# Reading an antibody interface on an Hsp20/alpha crystallin family protein

The target, an Hsp20/alpha crystallin family protein: MTSKTHLTESDPLVRRYDYGDAVIVAADLGVDDDRVAVDVVQDTAIVTRDDSPTDQYELPVPDGDSTRAFINNGVVTVEVSR

The starting antibody Fv, with heavy and light variable domains: VH: DVQLQESGPSLVKPSQTLSLTCSVTGDSNVHQQRSWIRKFPGNRLEYMGYVFPKDKPRYNPSLKSRISITRDTSKNQYYLDLNSVTTEDTATYYCANLFLTYWGQGTLVTVSA VL: DIVLTQSPATLSVTPGNSVSLSCRASQSVSNYLHWYQQKSHESPRLLIKAANTRLSGIPSRFSGSGSGTDFTLSINSVETEDFGMYFCQQSYSWPFTFGGGTKLEIK

The predicted pose of the binder on its target:
């Protein structure tokens, strides 16, 4: 099944924290950490599962000088530093 | 900046296994899925497959059981093995991320007796 | 597998003129259609993702349109650095597939 779920800042599962020289965007997706991966394309973090590469969550993230991503306990976190 | 670099032999004999390595630098865990693409003479591109962070691969059915994509996260490397090659496997091989935003330089592999 | 048919196979153009490149899918791919440029001796470069979203750093003369089965890459006022191969690629259904390419060349 192919689907794309666009998350926004108004989504209750999404939190954005702006610390000036860094922004952290977190999304509580409730997914198994071992079965998801994050790929960041410019201003979008794309979260896919190992059994469905066409079934995605898209999470807006700011563009910045340094970006890192990790998944813990079903929460996807993207940290963007300036 | 993310950089991808293919390495391996440029000439492989028919019936042998084609083995390539992709070395990745500059990725702060933002391209977690790794893929291999090849370009045949005549400009036909084929998405060969990808591997997930936990060594869970998915392969193009056209390659059946001939293909293996594995990774070694401690070395920031991932690998392509293509078994039982024929001259039809002559192509330029690229490593890339799943969504093809970063590509290696490509390495031409010729399969010839 | 979803077959992507690109036309024309070769497009000759004088710099400064505008062109449109076609990609037609054998079944709907929604907006999961992406455009790549490959110049001689270079790796492919993603230009447009999701039918119409231009990546940062791609000149504004490139634009994409379409959905479902019919997609177009437009290049307004072609420049000499634009000559090369252009490929469409779908990510709607596994295996992901590419079109056969359009060669853009100087007239």
């Amino acid at each position: 099944m192919t689907s794309k779920t666009h998350l926004t800042e108004s989504d209750p599962l999404v939190r954005r924290y702006d610390y000036g020289d860094a922004v952290i965007v977190a999304a509580d997706l409730g997914v198994d950490d071992d079965r998801v991966a994050v790929d960041v394309v410019q201003d979008t973090a794309i979260v896919t599962r190992d059994d469905s590469p066409t079934d995605q969550y898209e999470l807006p993230v700011p563009d910045g000088d340094s970006t890192r991503a990790f998944i813990n306990n079903g929460v996807v976190t993207v940290e963007v530093s300036r | 900046d993310v950089q991808l670099q293919e390495s391996g032999p440029s000439l492989v004999k028919p019936s042998q296994t084609l083995s390539l390595t992709c070395s990745v630098t500059g990725d702060s865990n933002v391209h977690q899925q790794r893929s291999w693409i090849r370009k045949f003479p005549g400009n036909r591109l084929e998405y060969m497959g990808y591997v997930f962070p936990k060594d869970k691969p998915r392969y193009n059915p056209s390659l059946k059981s001939r293909i293996s994509i594995t990774r070694d996260t401690s070395k920031n490397q991932y690998y392509l093995d293509l078994n039982s090659v024929t001259t039809e496997d002559t192509a330029t091989y690229y490593c890339a991320n799943l969504f093809l935003t970063y590509w290696g330089q490509g390495t031409l592999v010729t399969v010839s007796a | 597998d979803i077959v992507l048919t690109q036309s024309p196979a070769t497009l000759s153009v004088t710099p400064g003129n505008s062109v449109s490149l076609s990609c037609r899918a054998s079944q709907s791919v929604s907006n999961y259609l992406h455009w790549y440029q490959q110049k001689s001796h270079e790796s492919p470069r993603l230009l447009i993702k999701a039918a119409n979203t231009r990546l940062s750093g791609i000149p504004s003369r490139f634009s994409g349109s379409g959905s479902g089965t019919d997609f177009t890459l437009s290049i307004n006022s072609v420049e000499t650095e634009d000559f090369g191969m252009y490929f469409c690629q779908q990510s709607y259904s596994w295996p992901f597939t590419f079109g056969g390419g359009t060669k853009l060349e100087i007239k």

The site centers on the target strand from Val36 to Val41 and strand residues such as Ile46, Thr48 and Thr67 to Ile71. Loops carrying Asp34, Asp43 and Asp50 border it, as does the N-terminus. Numbering runs sequentially along each chain, without a standard antibody scheme.

Whether a swap helps binding, harms it or leaves it alone is predicted computationally, so the outcomes, like the structures, are computed and not measured. Each step is compared with the template, the best design up to that point.

## The heavy-chain loops

What happens when heavy Q32D and heavy Y50E are made together?

The modelled interface deteriorates sharply. In the template, heavy Gln32 in CDR-H1 lies against target Ala37 and Val38 and hydrogen-bonds with Val38 and Asp39, while heavy Tyr50 in CDR-H2 rests on target Pro53. The variant has no reliable placement on the target. Adding carboxylates near an already acidic surface may be the trouble, but the swaps cannot be judged separately.

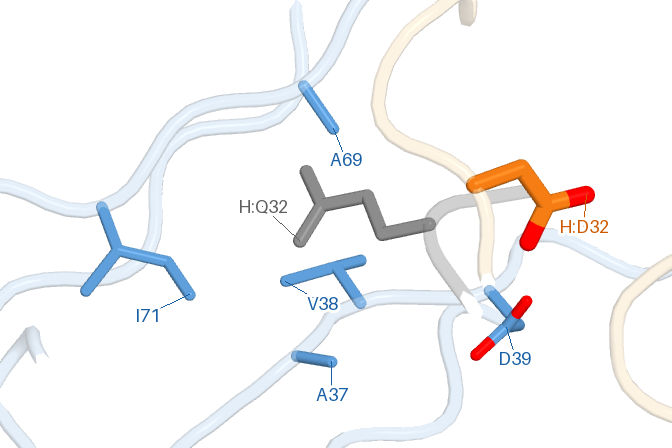
Heavy Q32D laid onto the template's pose near target Ala37, Val38 and Asp39, with the old side chain gray, the new one orange and target residues blue. Each close-up shows one of several predicted models, with close polar atoms joined by dashes; the text follows the consensus of the predictions, so the two can differ.

How does heavy H31L fare alongside heavy L98G?

The pair is computed to be unfavorable. Heavy His31 only grazes target Val38, Asp39 and Val40, and heavy Leu98 in CDR-H3 just brushes Asp39 and Thr48. The variant's pose is uncertain, and such faint original contacts explain little. Glycine might loosen CDR-H3, although this step cannot assign blame.

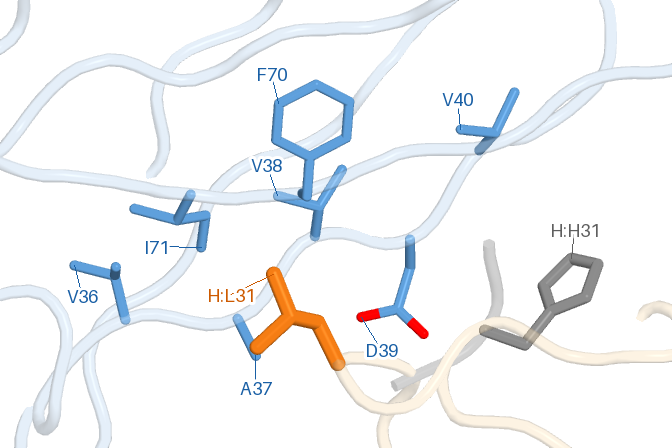
Heavy H31L laid onto the template's pose, with target Val36 to Val40, Phe70 and Ile71.

What follows from heavy F52N with heavy F99Q?

This variant is expected to be a much weaker binder. Heavy Phe52 in CDR-H2 covers target Arg35 to Ala37 and Thr48 to Asp50. Heavy Phe99 in CDR-H3 sits against target Asp39, Ile46, Thr48 and Gln56. With amides replacing both rings, no dependable pose emerges, plausibly because too much nonpolar surface is lost.

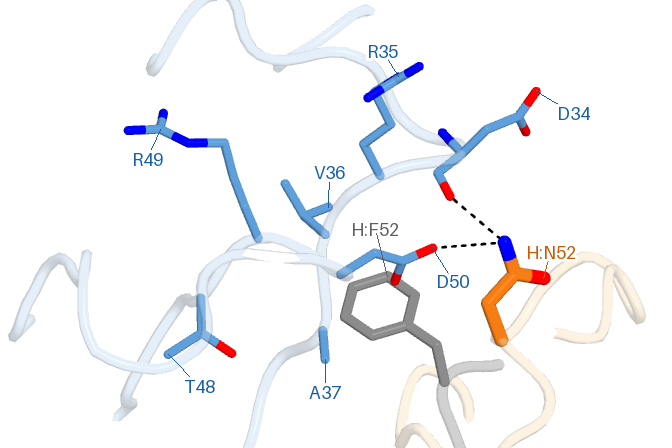
Heavy F52N beside target Arg35 to Ala37 and Thr48 to Asp50.

And heavy R58T combined with heavy F99L?

The combination is computed to be strongly unfavorable. In the template, heavy Arg58 in CDR-H2 leans on target Pro53, and heavy Phe99 occupies the Ile46 patch. The variant cannot be positioned with confidence. Leucine stays hydrophobic but lacks a broad, flat face, so shape may matter at heavy 99, though the shorter residue at heavy 58 could also contribute.

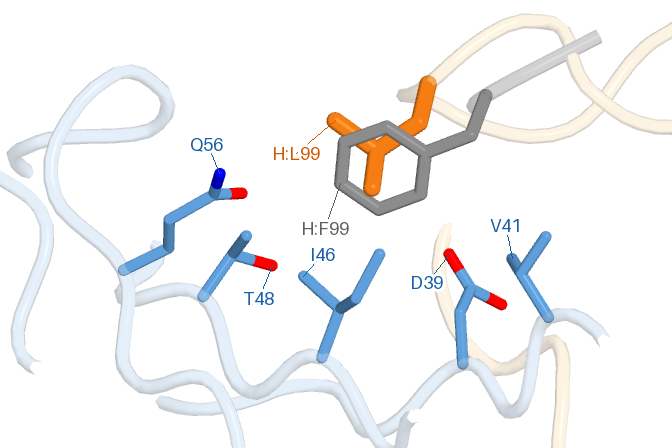
Heavy F99L with target Asp39, Val41, Ile46, Thr48 and Gln56.

Where do heavy K54F and heavy F99Y lead?

The modelled interface deteriorates greatly. Heavy Lys54 in CDR-H2 forms a salt bridge with target Asp34, which phenylalanine cannot reproduce. Tyrosine keeps the ring at heavy 99 but adds a hydroxyl that may fit poorly near target Ile46. The variant's placement is unresolved, and either swap could be responsible.

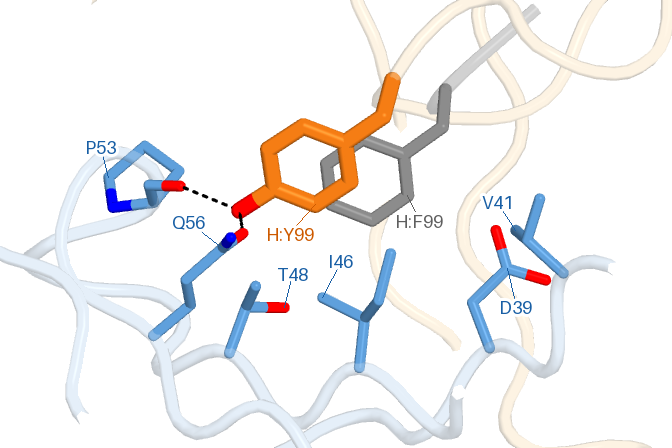
Heavy F99Y near target Asp39, Ile46, Thr48 and Gln56.

What comes of pairing heavy H31L with heavy Q33R?

The design is expected to be a much stronger binder, and it becomes the template. The pose shifts. Where histidine made only glancing contact, heavy Leu31 nestles against target Val38, Ala69, Phe70 and Ile71 and forms a backbone hydrogen bond with Val38. Heavy Gln33 already hydrogen-bonded to target Asp39 and Thr48, and arginine keeps both partners while adding a salt bridge to Asp39.

Nearby, heavy Asn29 trades its bond to target Ala69 for bonds to Val38 and Thr67, and heavy Val30 lets go of target Val40. A hydrophobic side chain on a nonpolar patch and a positive charge beside an aspartate both make chemical sense, but the credit here goes to the pair. H31L also appeared in the second step, which suggests that L98G did the harm there or that leucine needs Arg33 to help.

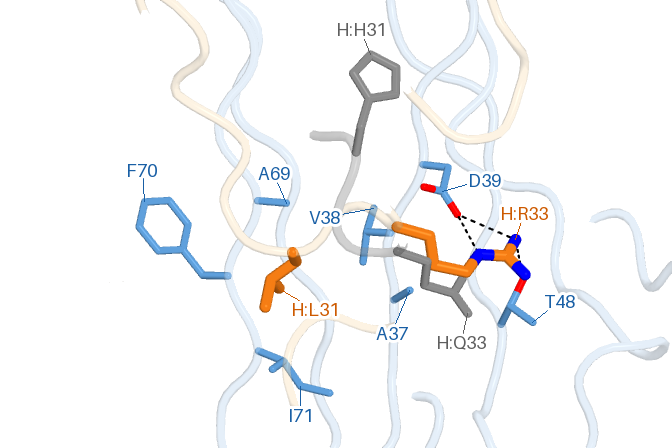
Heavy Q33R and H31L with target Ala37 to Asp39, Thr48 and Ala69 to Ile71.

What is the effect of heavy P53R alone?

This swap is computed to be highly unfavorable. Heavy Pro53 in CDR-H2, distinct from the target's own Pro53, rests on target Ala37. With arginine there, the complex has no trustworthy pose. Proline restricts the backbone and offers a compact nonpolar surface, and a long, charged chain probably replaces neither feature.

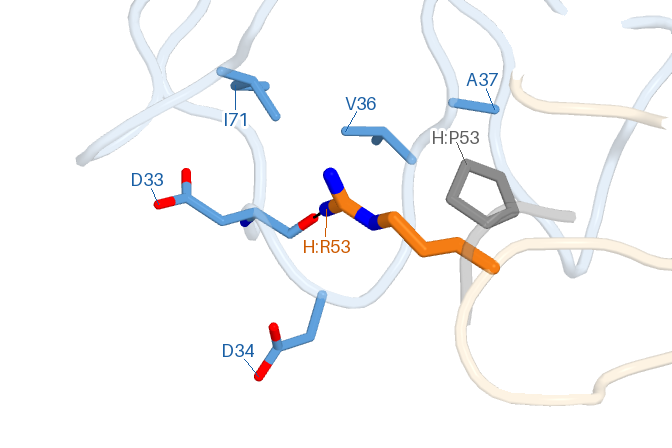
Heavy P53R near target Asp33, Asp34, Val36 and Ala37.

## CDR-L3 and the heavy-chain contacts

How does the design respond to heavy R58S with light Y92L?

The modelled interface is about as good as before, and the template stays. Serine at heavy 58 gives up arginine's contact with target Pro53. In CDR-L3, light Tyr92 touches target Met1 and hydrogen-bonds to Thr2 through its backbone, whereas leucine merely rests on Thr2. Elsewhere, light Ser91 loses a bond to target Thr2, light Ser56 gains one to Asp63, and heavy Phe52 reaches Val36.

Both edited positions seem tolerant, unless their effects cancel. That points tentatively to F99L as the problem in the fourth step, although the template and the residue at heavy 58 differed there.

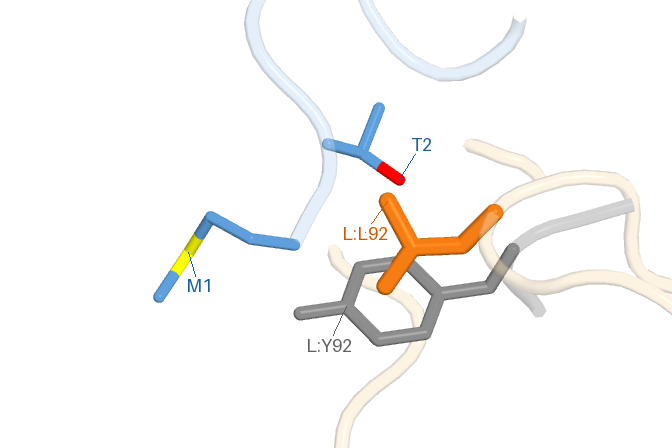
Light Y92L beside target Met1 and Thr2.

What does heavy P53N do?

A far weaker binder is expected. The template's contact between heavy Pro53 and target Ala37 has no clear counterpart, since the variant's pose is uncertain. Asparagine is small and uncharged, so arginine's bulk and charge cannot be the whole explanation at this position. Loss of the proline itself is the likelier common cause.

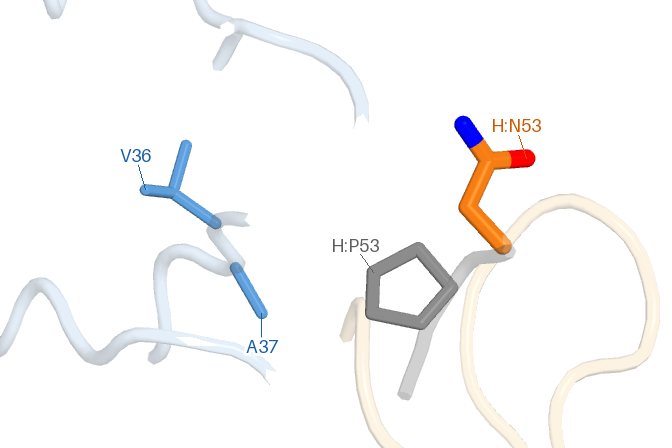
Heavy P53N with target Val36 and Ala37.

How does heavy L31N compare with the template?

The modelled interface deteriorates severely. Heavy Leu31 lies on target Val38, Ala69, Phe70 and Ile71, while the asparagine variant finds no convincing placement. The two side chains are similar in size, so polarity is the probable cause: an amide is costly to bury against a nonpolar patch.

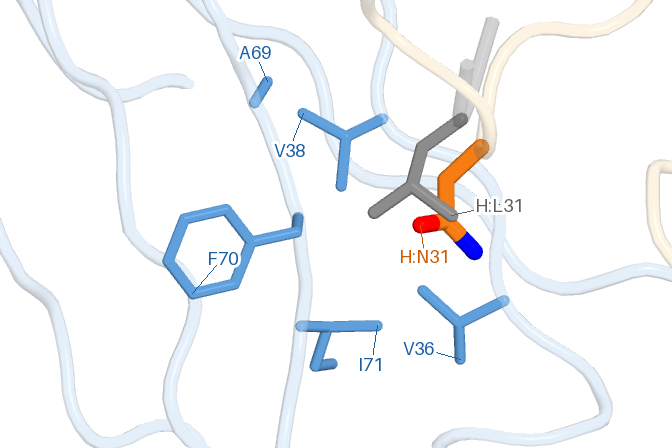
Heavy L31N near target Val38, Ala69, Phe70 and Ile71.

What results from light S93N?

The swap is computed to be favorable and is carried into the template. Light Ser93 in CDR-L3 has no lasting contact with the target, but the longer asparagine hydrogen-bonds to target Thr2. Farther away, heavy Ser28 gains a bond to the backbone of target Thr67, light Lys49 a salt bridge to Asp43, and light Ser56 a bond to Asp63.

In exchange, light Tyr32 and Ser91 lose contacts with target Thr2, and light Tyr92 leaves Met1. The benefit may therefore reflect a wider resettling as well as the amide's reach.

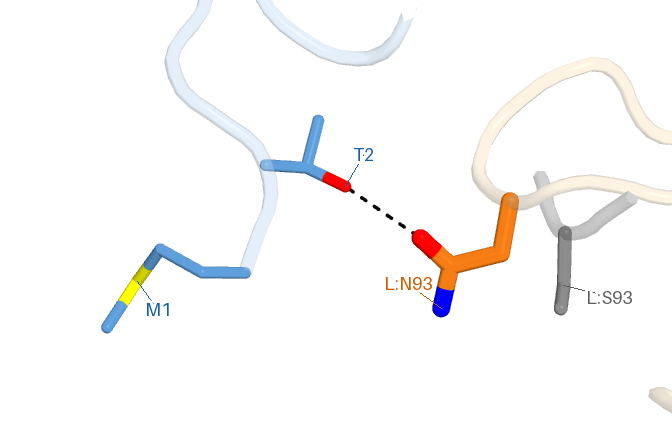
Light S93N beside target Met1 and Thr2.

What about heavy P53F together with heavy F99P?

These swaps are computed to be very unfavorable. In the template, heavy Pro53 meets target Ala37, and heavy Phe99 now lies against Asp39, Val41 and Ile46. The variant yields no reliable pose. One loop loses a proline while the other gains one in place of an aromatic ring, so either could be distorted.

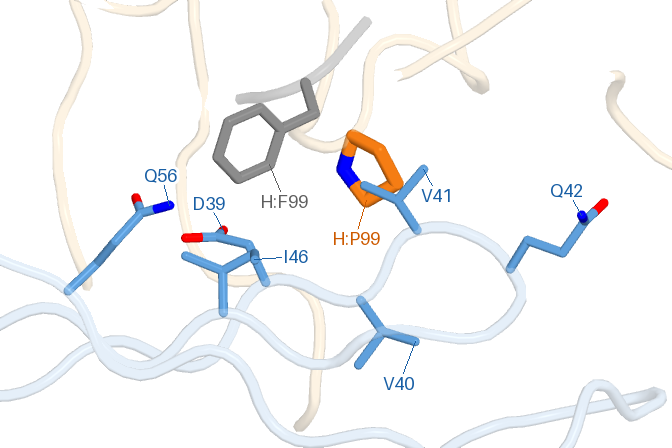
Heavy F99P laid onto the template's pose, with target Asp39, Val41, Ile46 and Gln56.

## Around target Ala37 and Val38

What changes with heavy P53L?

The modelled interface deteriorates markedly. Unlike proline, leucine holds no steady contact with target Ala37 or any other target residue. Heavy Arg33 and Phe52 both stop packing against target Thr48, and heavy Ser28 loses its bond to Thr67. Heavy Thr101 gains contact with target Val41, but heavy Asp1 comes near the like charge of target Asp65.

Charged, polar and nonpolar replacements have each fared badly as single swaps. The inference is that proline's compact, rigid shape helps position its neighbors.

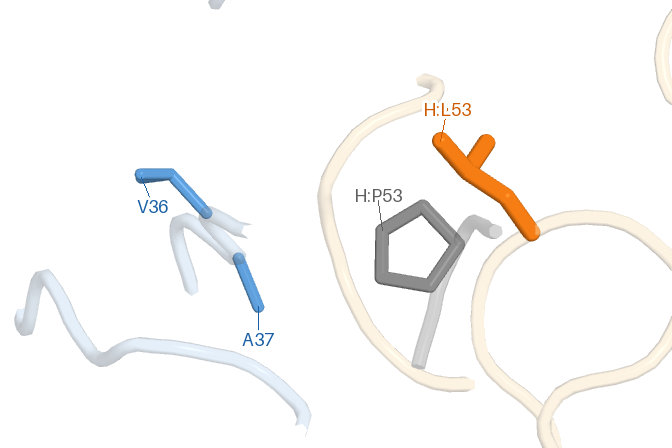
Heavy P53L near target Val36 and Ala37.

How does heavy F52K turn out?

It is expected to make a much weaker binder. Heavy Phe52 spans target Ala37, Thr48, Arg49 and Asp50, whereas the lysine variant cannot be placed with any certainty. Although Asp50 offers an opposite charge, a thin, flexible chain apparently cannot stand in for the ring. The earlier result with asparagine, part of a double swap, fits this reading.

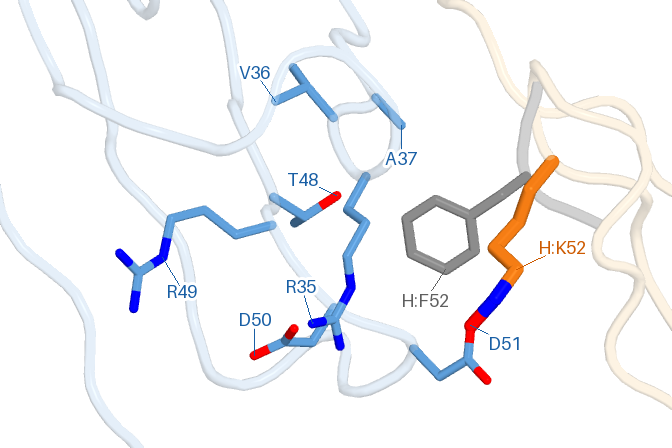
Heavy F52K with target Ala37, Thr48, Arg49 and Asp50.

What happens with heavy L31H?

Restoring the starting residue is computed to be strongly unfavorable. Histidine keeps the backbone bond with target Val38 and still touches Ala69, Phe70 and Ile71, but it loses leucine's packing against Val38. The bond from heavy Ser28 to target Thr67 also disappears.

Because heavy Arg33 remains, this step shows that Leu31 matters in its own right in this template. Like the asparagine result, it suggests that the patch prefers a nonpolar side chain. Arginine's separate contribution remains untested.

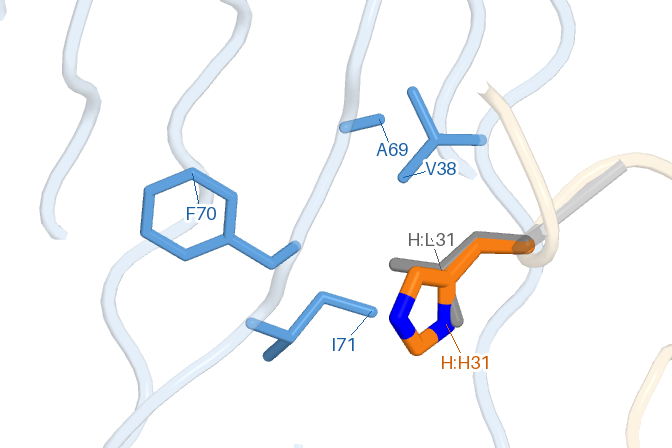
Heavy L31H with target Val38, Ala69, Phe70 and Ile71.

## The whole interface

The best design overall carries heavy H31L, heavy Q33R and light S93N. Its interface is modelled with confidence, and it is expected to be a much stronger binder than the starting antibody.

Its sequence: VH: DVQLQESGPSLVKPSQTLSLTCSVTGDSNVLQRRSWIRKFPGNRLEYMGYVFPKDKPRYNPSLKSRISITRDTSKNQYYLDLNSVTTEDTATYYCANLFLTYWGQGTLVTVSA VL: DIVLTQSPATLSVTPGNSVSLSCRASQSVSNYLHWYQQKSHESPRLLIKAANTRLSGIPSRFSGSGSGTDFTLSINSVETEDFGMYFCQQSYNWPFTFGGGTKLEIK

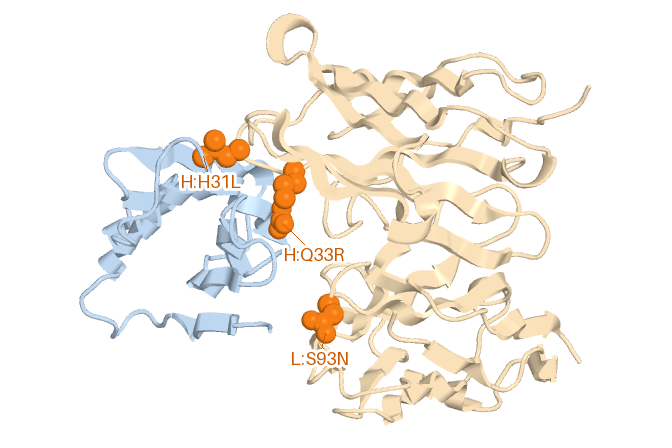
The final complex, with the target pale blue, the binder pale orange and the side chains that differ from the start as orange spheres.

The predictions favor a binder that lays CDR-H1 along the target's Val38 strand, with leucine at heavy 31 covering Val38, Ala69, Phe70 and Ile71. Arginine at heavy 33 suits target Asp39 and Thr48, though its benefit is seen only together with that leucine. In CDR-H2, they favor phenylalanine at heavy 52 over target Ala37 and Thr48 to Asp50, with proline beside it at heavy 53.

Phenylalanine at heavy 99, against target Val41 and Ile46, also looks worth keeping, although it is only ever replaced in double swaps. At the edge, asparagine at light 93 supplies a hydrogen bond to target Thr2, while heavy 58 and light 92 appear more forgiving.

The predictions argue against polar residues at heavy 31, replacing heavy Pro53 and trading the heavy 52 ring for lysine. Less certainly, they discourage glycine at heavy 98 and new acidic side chains facing this aspartate-rich site.